Q: How does a small helical protein hold on to a surface that mixes oily side chains, positive charges and exposed backbone? That is the problem posed by this site on the methylphosphotriester-DNA--protein-cysteine S-methyltransferase from Robinsoniella.

The target sequence, which may be one domain of the protein, is: MLEGLVQDTGLSSPGNSDIAATVEYLQMHYQEAVSIDALLEKVHFSKFHFIRLFKKQVGTTPYSYLTGYRISQSKRLLCTTHDSISDIANQVGFTGESNFIHQFKSIVGETPAAYRKNNWGF

The starting design, a 91-residue minibinder, is: MSRRLEEQLERILRSMQEMRAILMALGVPINLFFELDVMIEMYQIMVRRFRERIRRQGGHPTREQTRDIMRKARRMHRKFRRSFERIMRAQ

This is the structural model for those sequences.
């Protein structure tokens, strides 16, 4: 493969298709524990270069994308189920209710309970 | 559910999907699709639950049920369109 990869460290430089694949992976696995470092090792990417390219194409870091995606999915559950705040936090991949509430309020501007009250039934 | 009501609800869904496709074609940053995709999903859930309710009651929706679902559908459509327009203006 003459147009191959950077071979000096065994790491490849990521391209646009690698970013799209990572976004898809995060969307499919957001409910689980996800390690960005482990993800990058599986696909043999230079971590620094990948994060810069990811920011350029996606608009935010991989970690912030994952957090934002989890929060957006929690909005759906808050408005369509009677699940507790604690259960929703767990369902969308947060390890604790306190961290979920903090991140939700920081991103959305109100608590999950208030959001549910204000948006129930759409 | 009546054919007319189903056509109206489907037209709203298609409109939201078409607006999303325009943004995809323009190459806007992927993180801007969070809220839009949640809105589409919530709309589909609302319509599915409405269909199930009508099926269980054994007939056609009442005038009040029809008015209520269309009011909610149009409100969700307007909210979606406003978000779409905001993203378009920022491009």
């Amino acid at each position: 493969m003459l147009e191959g990869l950077v071979q000096d460290t065994g790491l490849s430089s990521p391209g646009n298709s690698d970013i799209a694949a990572t976004v898809e992976y995060l969307q499919m696995h957001y409910q689980e524990a996800v390690s960005i470092d482990a993800l990058l090792e599986k696909v043999h990417f230079s971590k620094f270069h990948f994060i810069r390219l990811f920011k350029k194409q996606v608009g935010t870091t991989p970690y912030s994308y994952l957090t934002g995606y989890r929060i957006s999915q929690s909005k759906r559950l808050l408005c369509t189920t009677h699940d507790s705040i604690s259960d929703i936090a767990n369902q969308v991949g947060f390890t604790g209710e306190s961290n979920f509430i903090h991140q939700f309020k920081s991103i959305v501007g109100e608590t999950p309970a208030a959001y549910r009250k204000n948006n129930w039934g759409f | 559910m009546s054919r007319r009501l189903e056509e109206q609800l489907e037209r709203i869904l298609r409109s939201m999907q078409e607006m999303r496709a325009i943004l995809m074609a323009l190459g806007v940053p992927i993180n801007l699709f969070f809220e839009l995709d949640v809105m589409i999903e919530m709309y589909q859930i609302m319509v599915r639950r409405f269909r199930e309710r009508i099926r269980r009651q054994g007939g056609h929706p009442t005038r009040e049920q029809t008015r209520d679902i269309m009011r909610k559908a149009r409100r969700m459509h307007r909210k979606f369109r406003r978000s779409f327009e905001r993203i378009m203006r920022a491009q």

A: The binder lays its second helix across the site, with some support from its third. Each variant makes a single replacement in the running best, which at first is the starting design. All structures and outcomes here are computed predictions, not measurements.

Q: Does p.Arg49Ser weaken the interaction between the binder and the target?

A: Yes, it weakens the predicted interaction. Arg49, on the binder's second helix, rests against target Thr80 and hydrogen bonds to its backbone. Serine keeps no stable contact, probably because it is too short to span the gap. Arg49 stays.

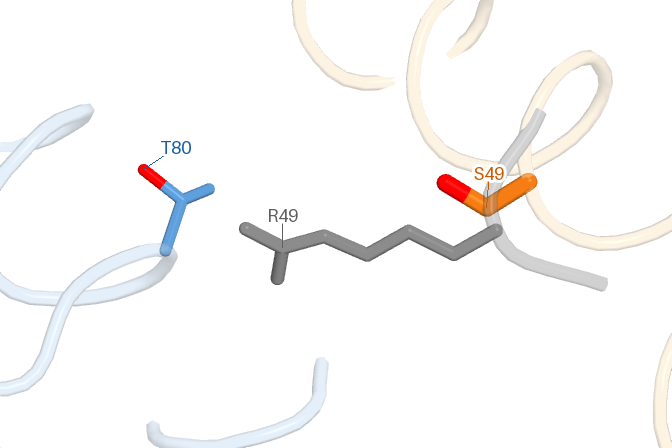
The p.Arg49Ser replacement beside target Thr80, with the old side chain in gray, the new one in orange and the target in blue. Here and below, any dashes link polar atoms that lie close in one sampled model; only those that persist from model to model count as bonds in the text.

Q: Is binding lower or higher after p.Glu41Leu?

A: Much lower, in the prediction. Binder Glu41, midway along the second helix, lies against target Arg76 and forms a salt bridge with it. The leucine variant cannot be placed reliably on the target, so its contacts are unknown, but losing the charge pair is a likely cause. Glu41 is kept.

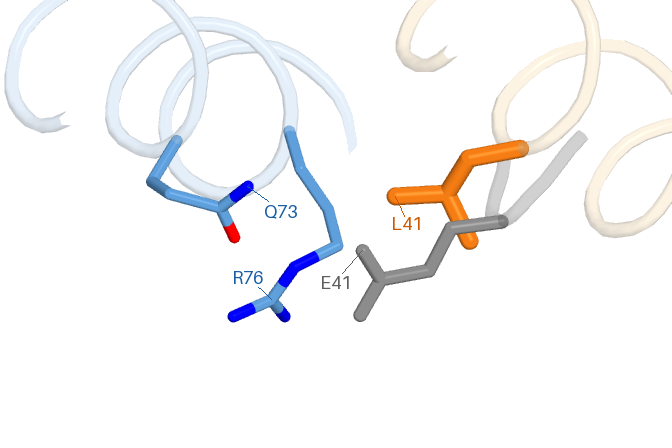
The p.Glu41Leu replacement with target Gln73 and Arg76.

Q: If the p.Glu35Tyr variant were made, would it lose grip on the target?

A: Yes, its grip is expected to loosen greatly. Binder Glu35, earlier on the same helix, forms a salt bridge with target Lys75. Tyrosine is bulky and neutral, so it cannot supply that pairing. The variant's position on the target is too uncertain to say what the ring does instead, and the starting design remains the running best.

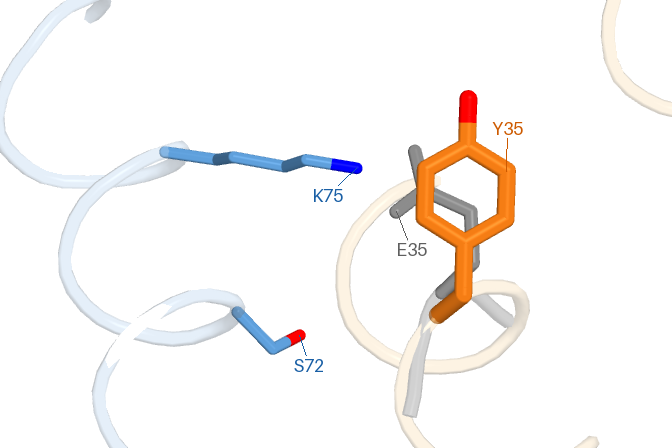
The p.Glu35Tyr replacement with target Ser72 and Lys75.

Q: Does p.Lys79Leu weaken the interaction?

A: No, the modelled interaction is essentially unaffected. Lys79, on the binder's third helix, only grazes target Asn119, and leucine makes no lasting contact. There seems to be little at stake here, and the replacement is not carried forward.

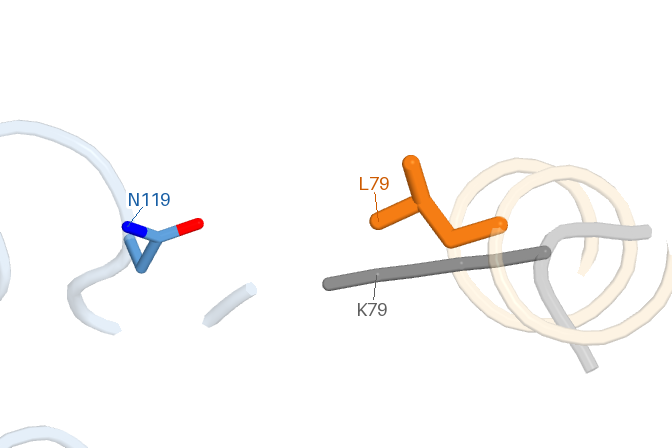
The p.Lys79Leu replacement with target Asn119.

Q: Is binding lower or higher after p.Asn31Asp?

A: Predicted binding is lower. Binder Asn31, near the start of the second helix, makes a backbone-to-backbone hydrogen bond with target Val58 and nestles against Val58, Gly59 and Tyr65. Aspartate keeps the hydrogen bond but packs only against Gly59. The two side chains are close in shape, which suggests that a negative charge suits this largely nonpolar patch poorly. Asn31 stays.

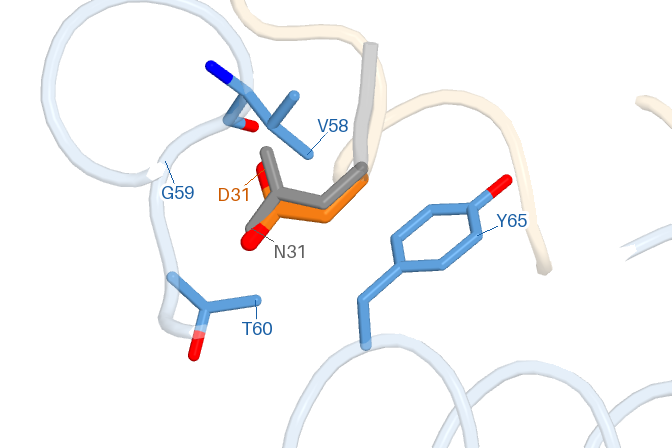
The p.Asn31Asp replacement with target Val58, Gly59, Thr60 and Tyr65.

Q: Would the p.Ile30Leu variant lose grip?

A: No, its predicted grip tightens. Binder Ile30 leans on target Val58. Leucine instead touches target Val23 and forms a backbone hydrogen bond with Val58, although binder Asn31 loses its packing there. Moving the side chain's branch farther from the backbone may let the two main chains approach more comfortably. This variant becomes the running best.

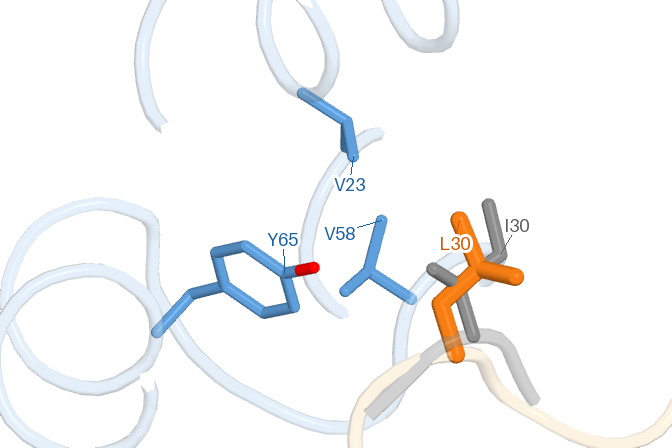
The p.Ile30Leu replacement with target Val23, Val58 and Tyr65.

Q: Does p.Glu35Gln weaken the interaction?

A: Yes, the computed interaction is weaker. Glutamine still reaches target Lys75, but a hydrogen bond takes the place of the salt bridge. Because glutamine preserves glutamate's size while removing its charge, this comparison points to the charge more clearly than the tyrosine variant does. The binder keeps Glu35.

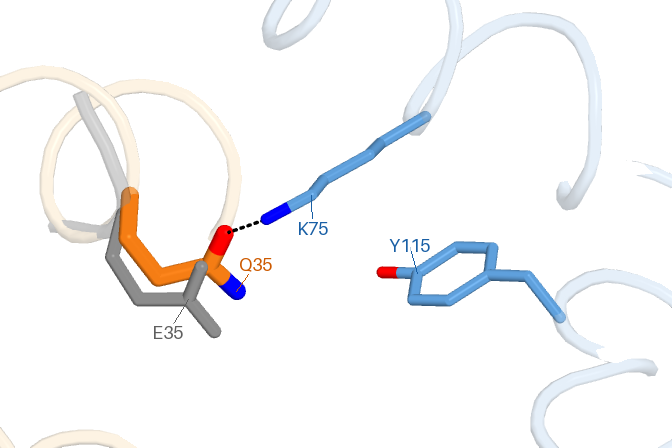
The p.Glu35Gln replacement with target Lys75 and Tyr115.

Q: Is binding lower or higher after p.Phe34Ile?

A: Higher, as modelled. Phe34, on the binder's second helix, sits against target Tyr65, Gly68, Tyr69 and Ser72. Isoleucine keeps all of these except Ser72. Nearby, binder Leu30 gains a backbone hydrogen bond with target Gln57, and binder Asn31 gains packing against target Val58 and Tyr65. A smaller hydrophobic side chain apparently lets this end of the helix settle more snugly. Ile34 joins Leu30 in the running best.

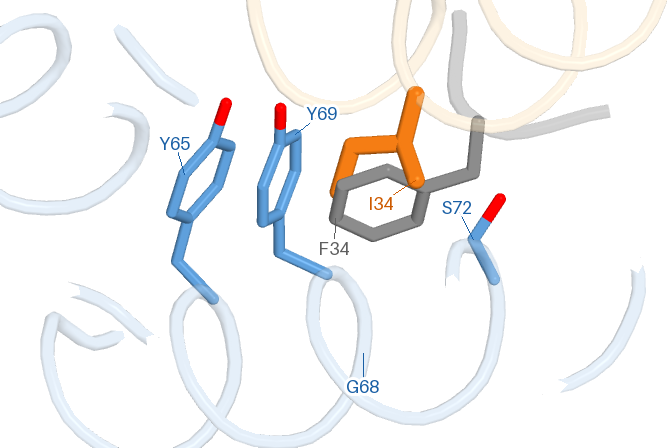
The p.Phe34Ile replacement with target Tyr65, Gly68, Tyr69 and Ser72.

Q: If the p.Leu30Tyr variant were made, would it lose grip?

A: No, its grip is predicted to stay about the same. Binder Leu30 now has backbone hydrogen bonds with target Gln57 and Val58 and rests on Val58. Tyrosine retains these, adds packing against target Ala20, Val23 and Gln57, and makes a further hydrogen bond to Gln57. Binder Pro29 also meets target Val58. The contacts do not explain why these additions bring no gain. Leu30 stays.

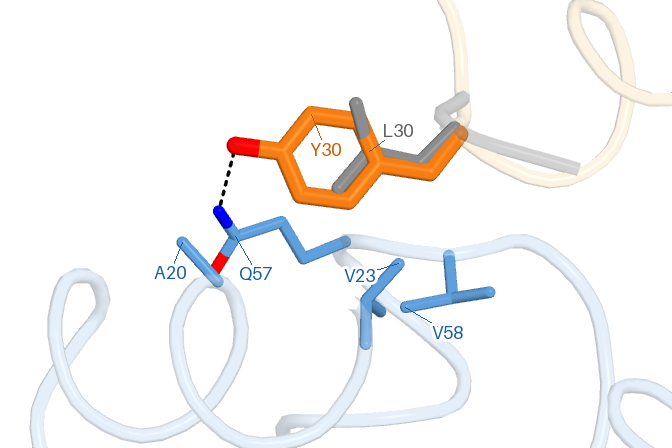
The p.Leu30Tyr replacement with target Ala20, Val23, Gln57 and Val58.

Q: Does p.Arg75Lys weaken the interaction?

A: No, the predicted interaction is essentially unchanged. Arg75, on the binder's third helix, hydrogen bonds to the backbone of Phe122, the target's last residue, whereas lysine only brushes it. A bond to a chain end may be worth little, since such ends are often mobile and exposed to water. The running best retains Arg75.

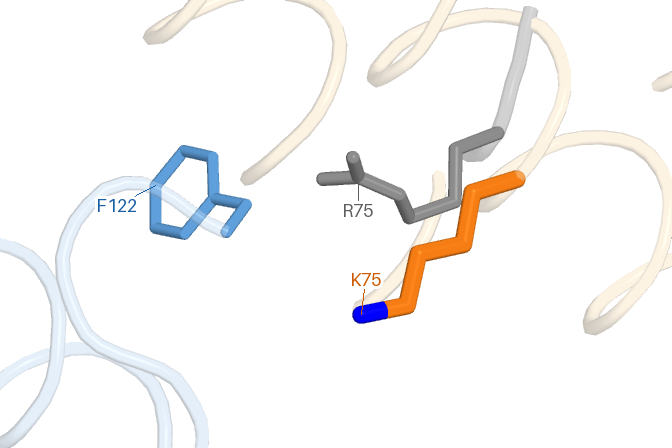
The p.Arg75Lys replacement with target Phe122.

Q: Is binding lower or higher after p.Ile34Glu?

A: Computed binding is far lower. Glutamate still touches target Tyr65 and Tyr69 but loses isoleucine's contact with Gly68. Binder Leu30 also loses its backbone bonds to target Gln57 and Val58, along with its packing on Val58. Burying a charge without a partner is costly, and that plausibly unseats this end of the helix. Ile34 is kept.

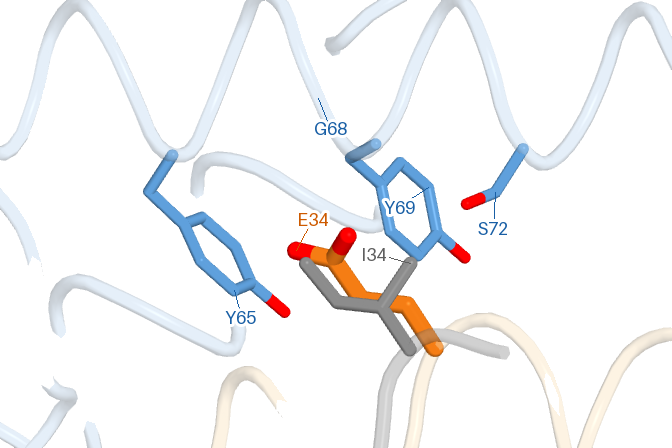
The p.Ile34Glu replacement with target Tyr65, Gly68, Tyr69 and Ser72.

Q: Would the p.Lys72Arg variant lose grip?

A: No, its expected grip is about the same. At this position on the binder's third helix, either side chain only skims target Gly121, and the positive charge is preserved. Binder Asn31 picks up a contact with target Thr60, with no evident benefit. Lys72 stays.

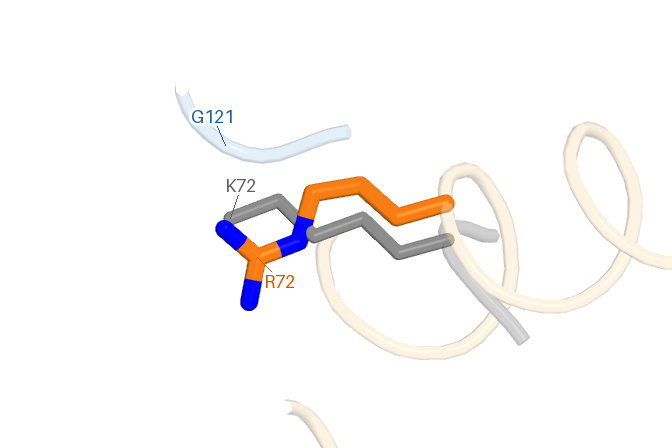
The p.Lys72Arg replacement with target Gly121.

Q: Does p.Ile45Tyr weaken the interaction?

A: Yes, it weakens the modelled interaction. Ile45, on the binder's second helix, fits against target Arg76 and Thr80. Tyrosine keeps Thr80 but trades Arg76 for target Phe122. Meanwhile binder Glu41 stops packing against Arg76, and binder Arg49 loses both its hydrogen bond and its packing with Thr80. The large ring seems to find room at its neighbours' expense, and Ile45 is retained.

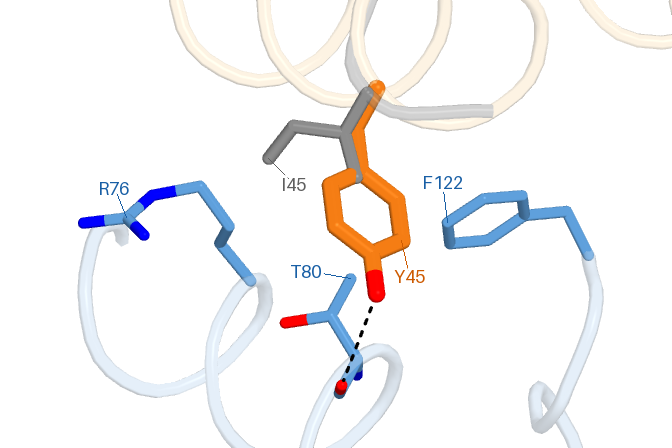
The p.Ile45Tyr replacement with target Arg76, Thr80 and Phe122.

Q: Is binding lower or higher after p.Val38Leu?

A: It is predicted to be higher. In the running best, Val38 on the binder's second helix touches target Ser72. The longer leucine reaches target Lys75 and Arg76 instead, while binder Met42 exchanges a contact with target Cys79 for one with Thr80. Lysine and arginine carry their charges on hydrocarbon stems, and leucine probably benefits from covering those stems. Leu38 is carried forward with Leu30 and Ile34.

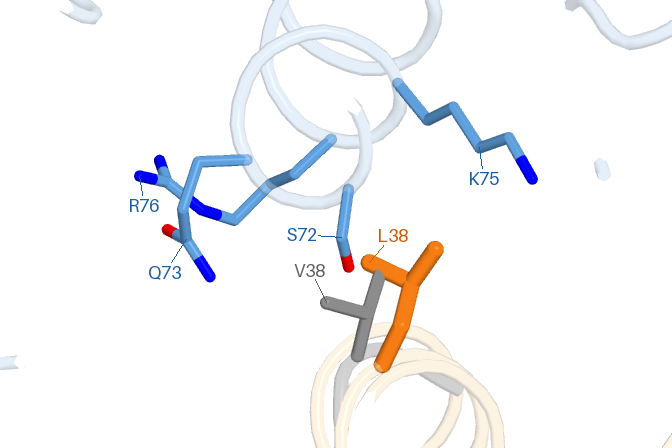
The p.Val38Leu replacement with target Ser72, Gln73, Lys75 and Arg76.

Q: With Leu38 now in the binder, would p.Leu30Tyr loosen its grip?

A: No, the computed grip again stays about the same. Tyrosine adds packing against target Ala20 and Val23, and it keeps the contact with Val58 and the backbone bond to Gln57. It lacks leucine's backbone bond to Val58. In both backgrounds, then, touching more of the target brings no clear advantage. Leu30 remains.

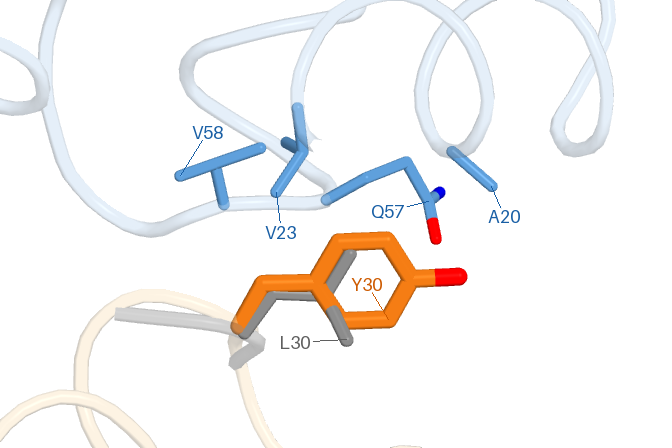
The p.Leu30Tyr replacement with target Ala20, Val23, Gln57 and Val58.

Q: Does p.Glu41Trp weaken the interaction?

A: Yes, it greatly weakens the predicted interaction. Tryptophan lies against target Arg76 and Thr80 but cannot replace glutamate's salt bridge to Arg76. Binder Leu38 and Met42 both lose contact with that arginine, and Met42 also leaves Thr80. Bulk may contribute, but leucine fares badly here too, so the missing negative charge is the likely common cause. Glu41 stays.

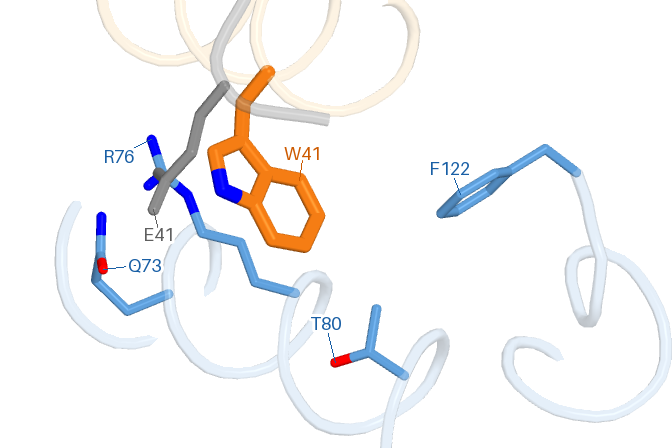
The p.Glu41Trp replacement with target Gln73, Arg76, Thr80 and Phe122.

Q: Which design is best overall?

A: The one combining p.Ile30Leu, p.Phe34Ile and p.Val38Leu. It is predicted to bind far better than the starting design, and its interface is modelled with confidence, though real binding remains unknown.

Its sequence is: MSRRLEEQLERILRSMQEMRAILMALGVPLNLFIELDLMIEMYQIMVRRFRERIRRQGGHPTREQTRDIMRKARRMHRKFRRSFERIMRAQ

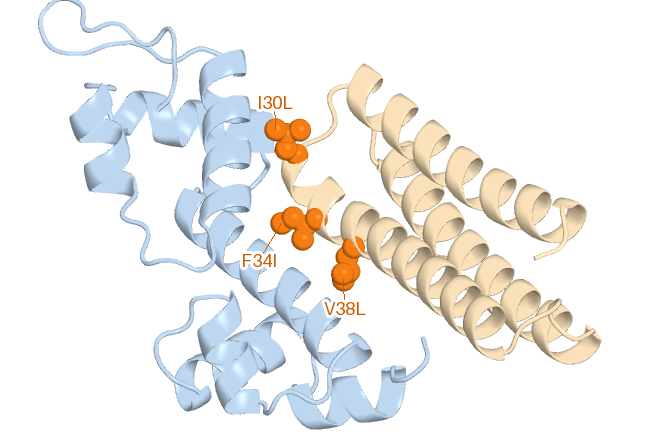
The whole final complex, with the target in pale blue, the binder in pale orange and the side chains that differ from the start as orange spheres.

Q: What does this target want from a binder?

A: The predictions favor a helix that combines well-fitted aliphatic side chains with precisely placed acids. Binder Glu35 and Glu41 pair with target Lys75 and Arg76, and Leu38 packs against those same basic residues. At one end, binder Leu30 and a neutral Asn31 engage the target backbone around Val58, while Ile34 fits against target Tyr65, Gly68 and Tyr69. At the other, binder Ile45 and the long Arg49 hold target Thr80. Binder Met42 and Met46 cover target Phe122, though no variant tests them. The third-helix positions 72, 75 and 79 appear tolerant of the replacements tried.

The predictions argue against neutralizing either acid, putting a negative charge at binder position 31 or 34, cutting Arg49 down to serine, or placing a bulky ring at 45. Across the hydrophobic positions, they favor a side chain that lets its neighbours sit well over one that simply touches more of the target.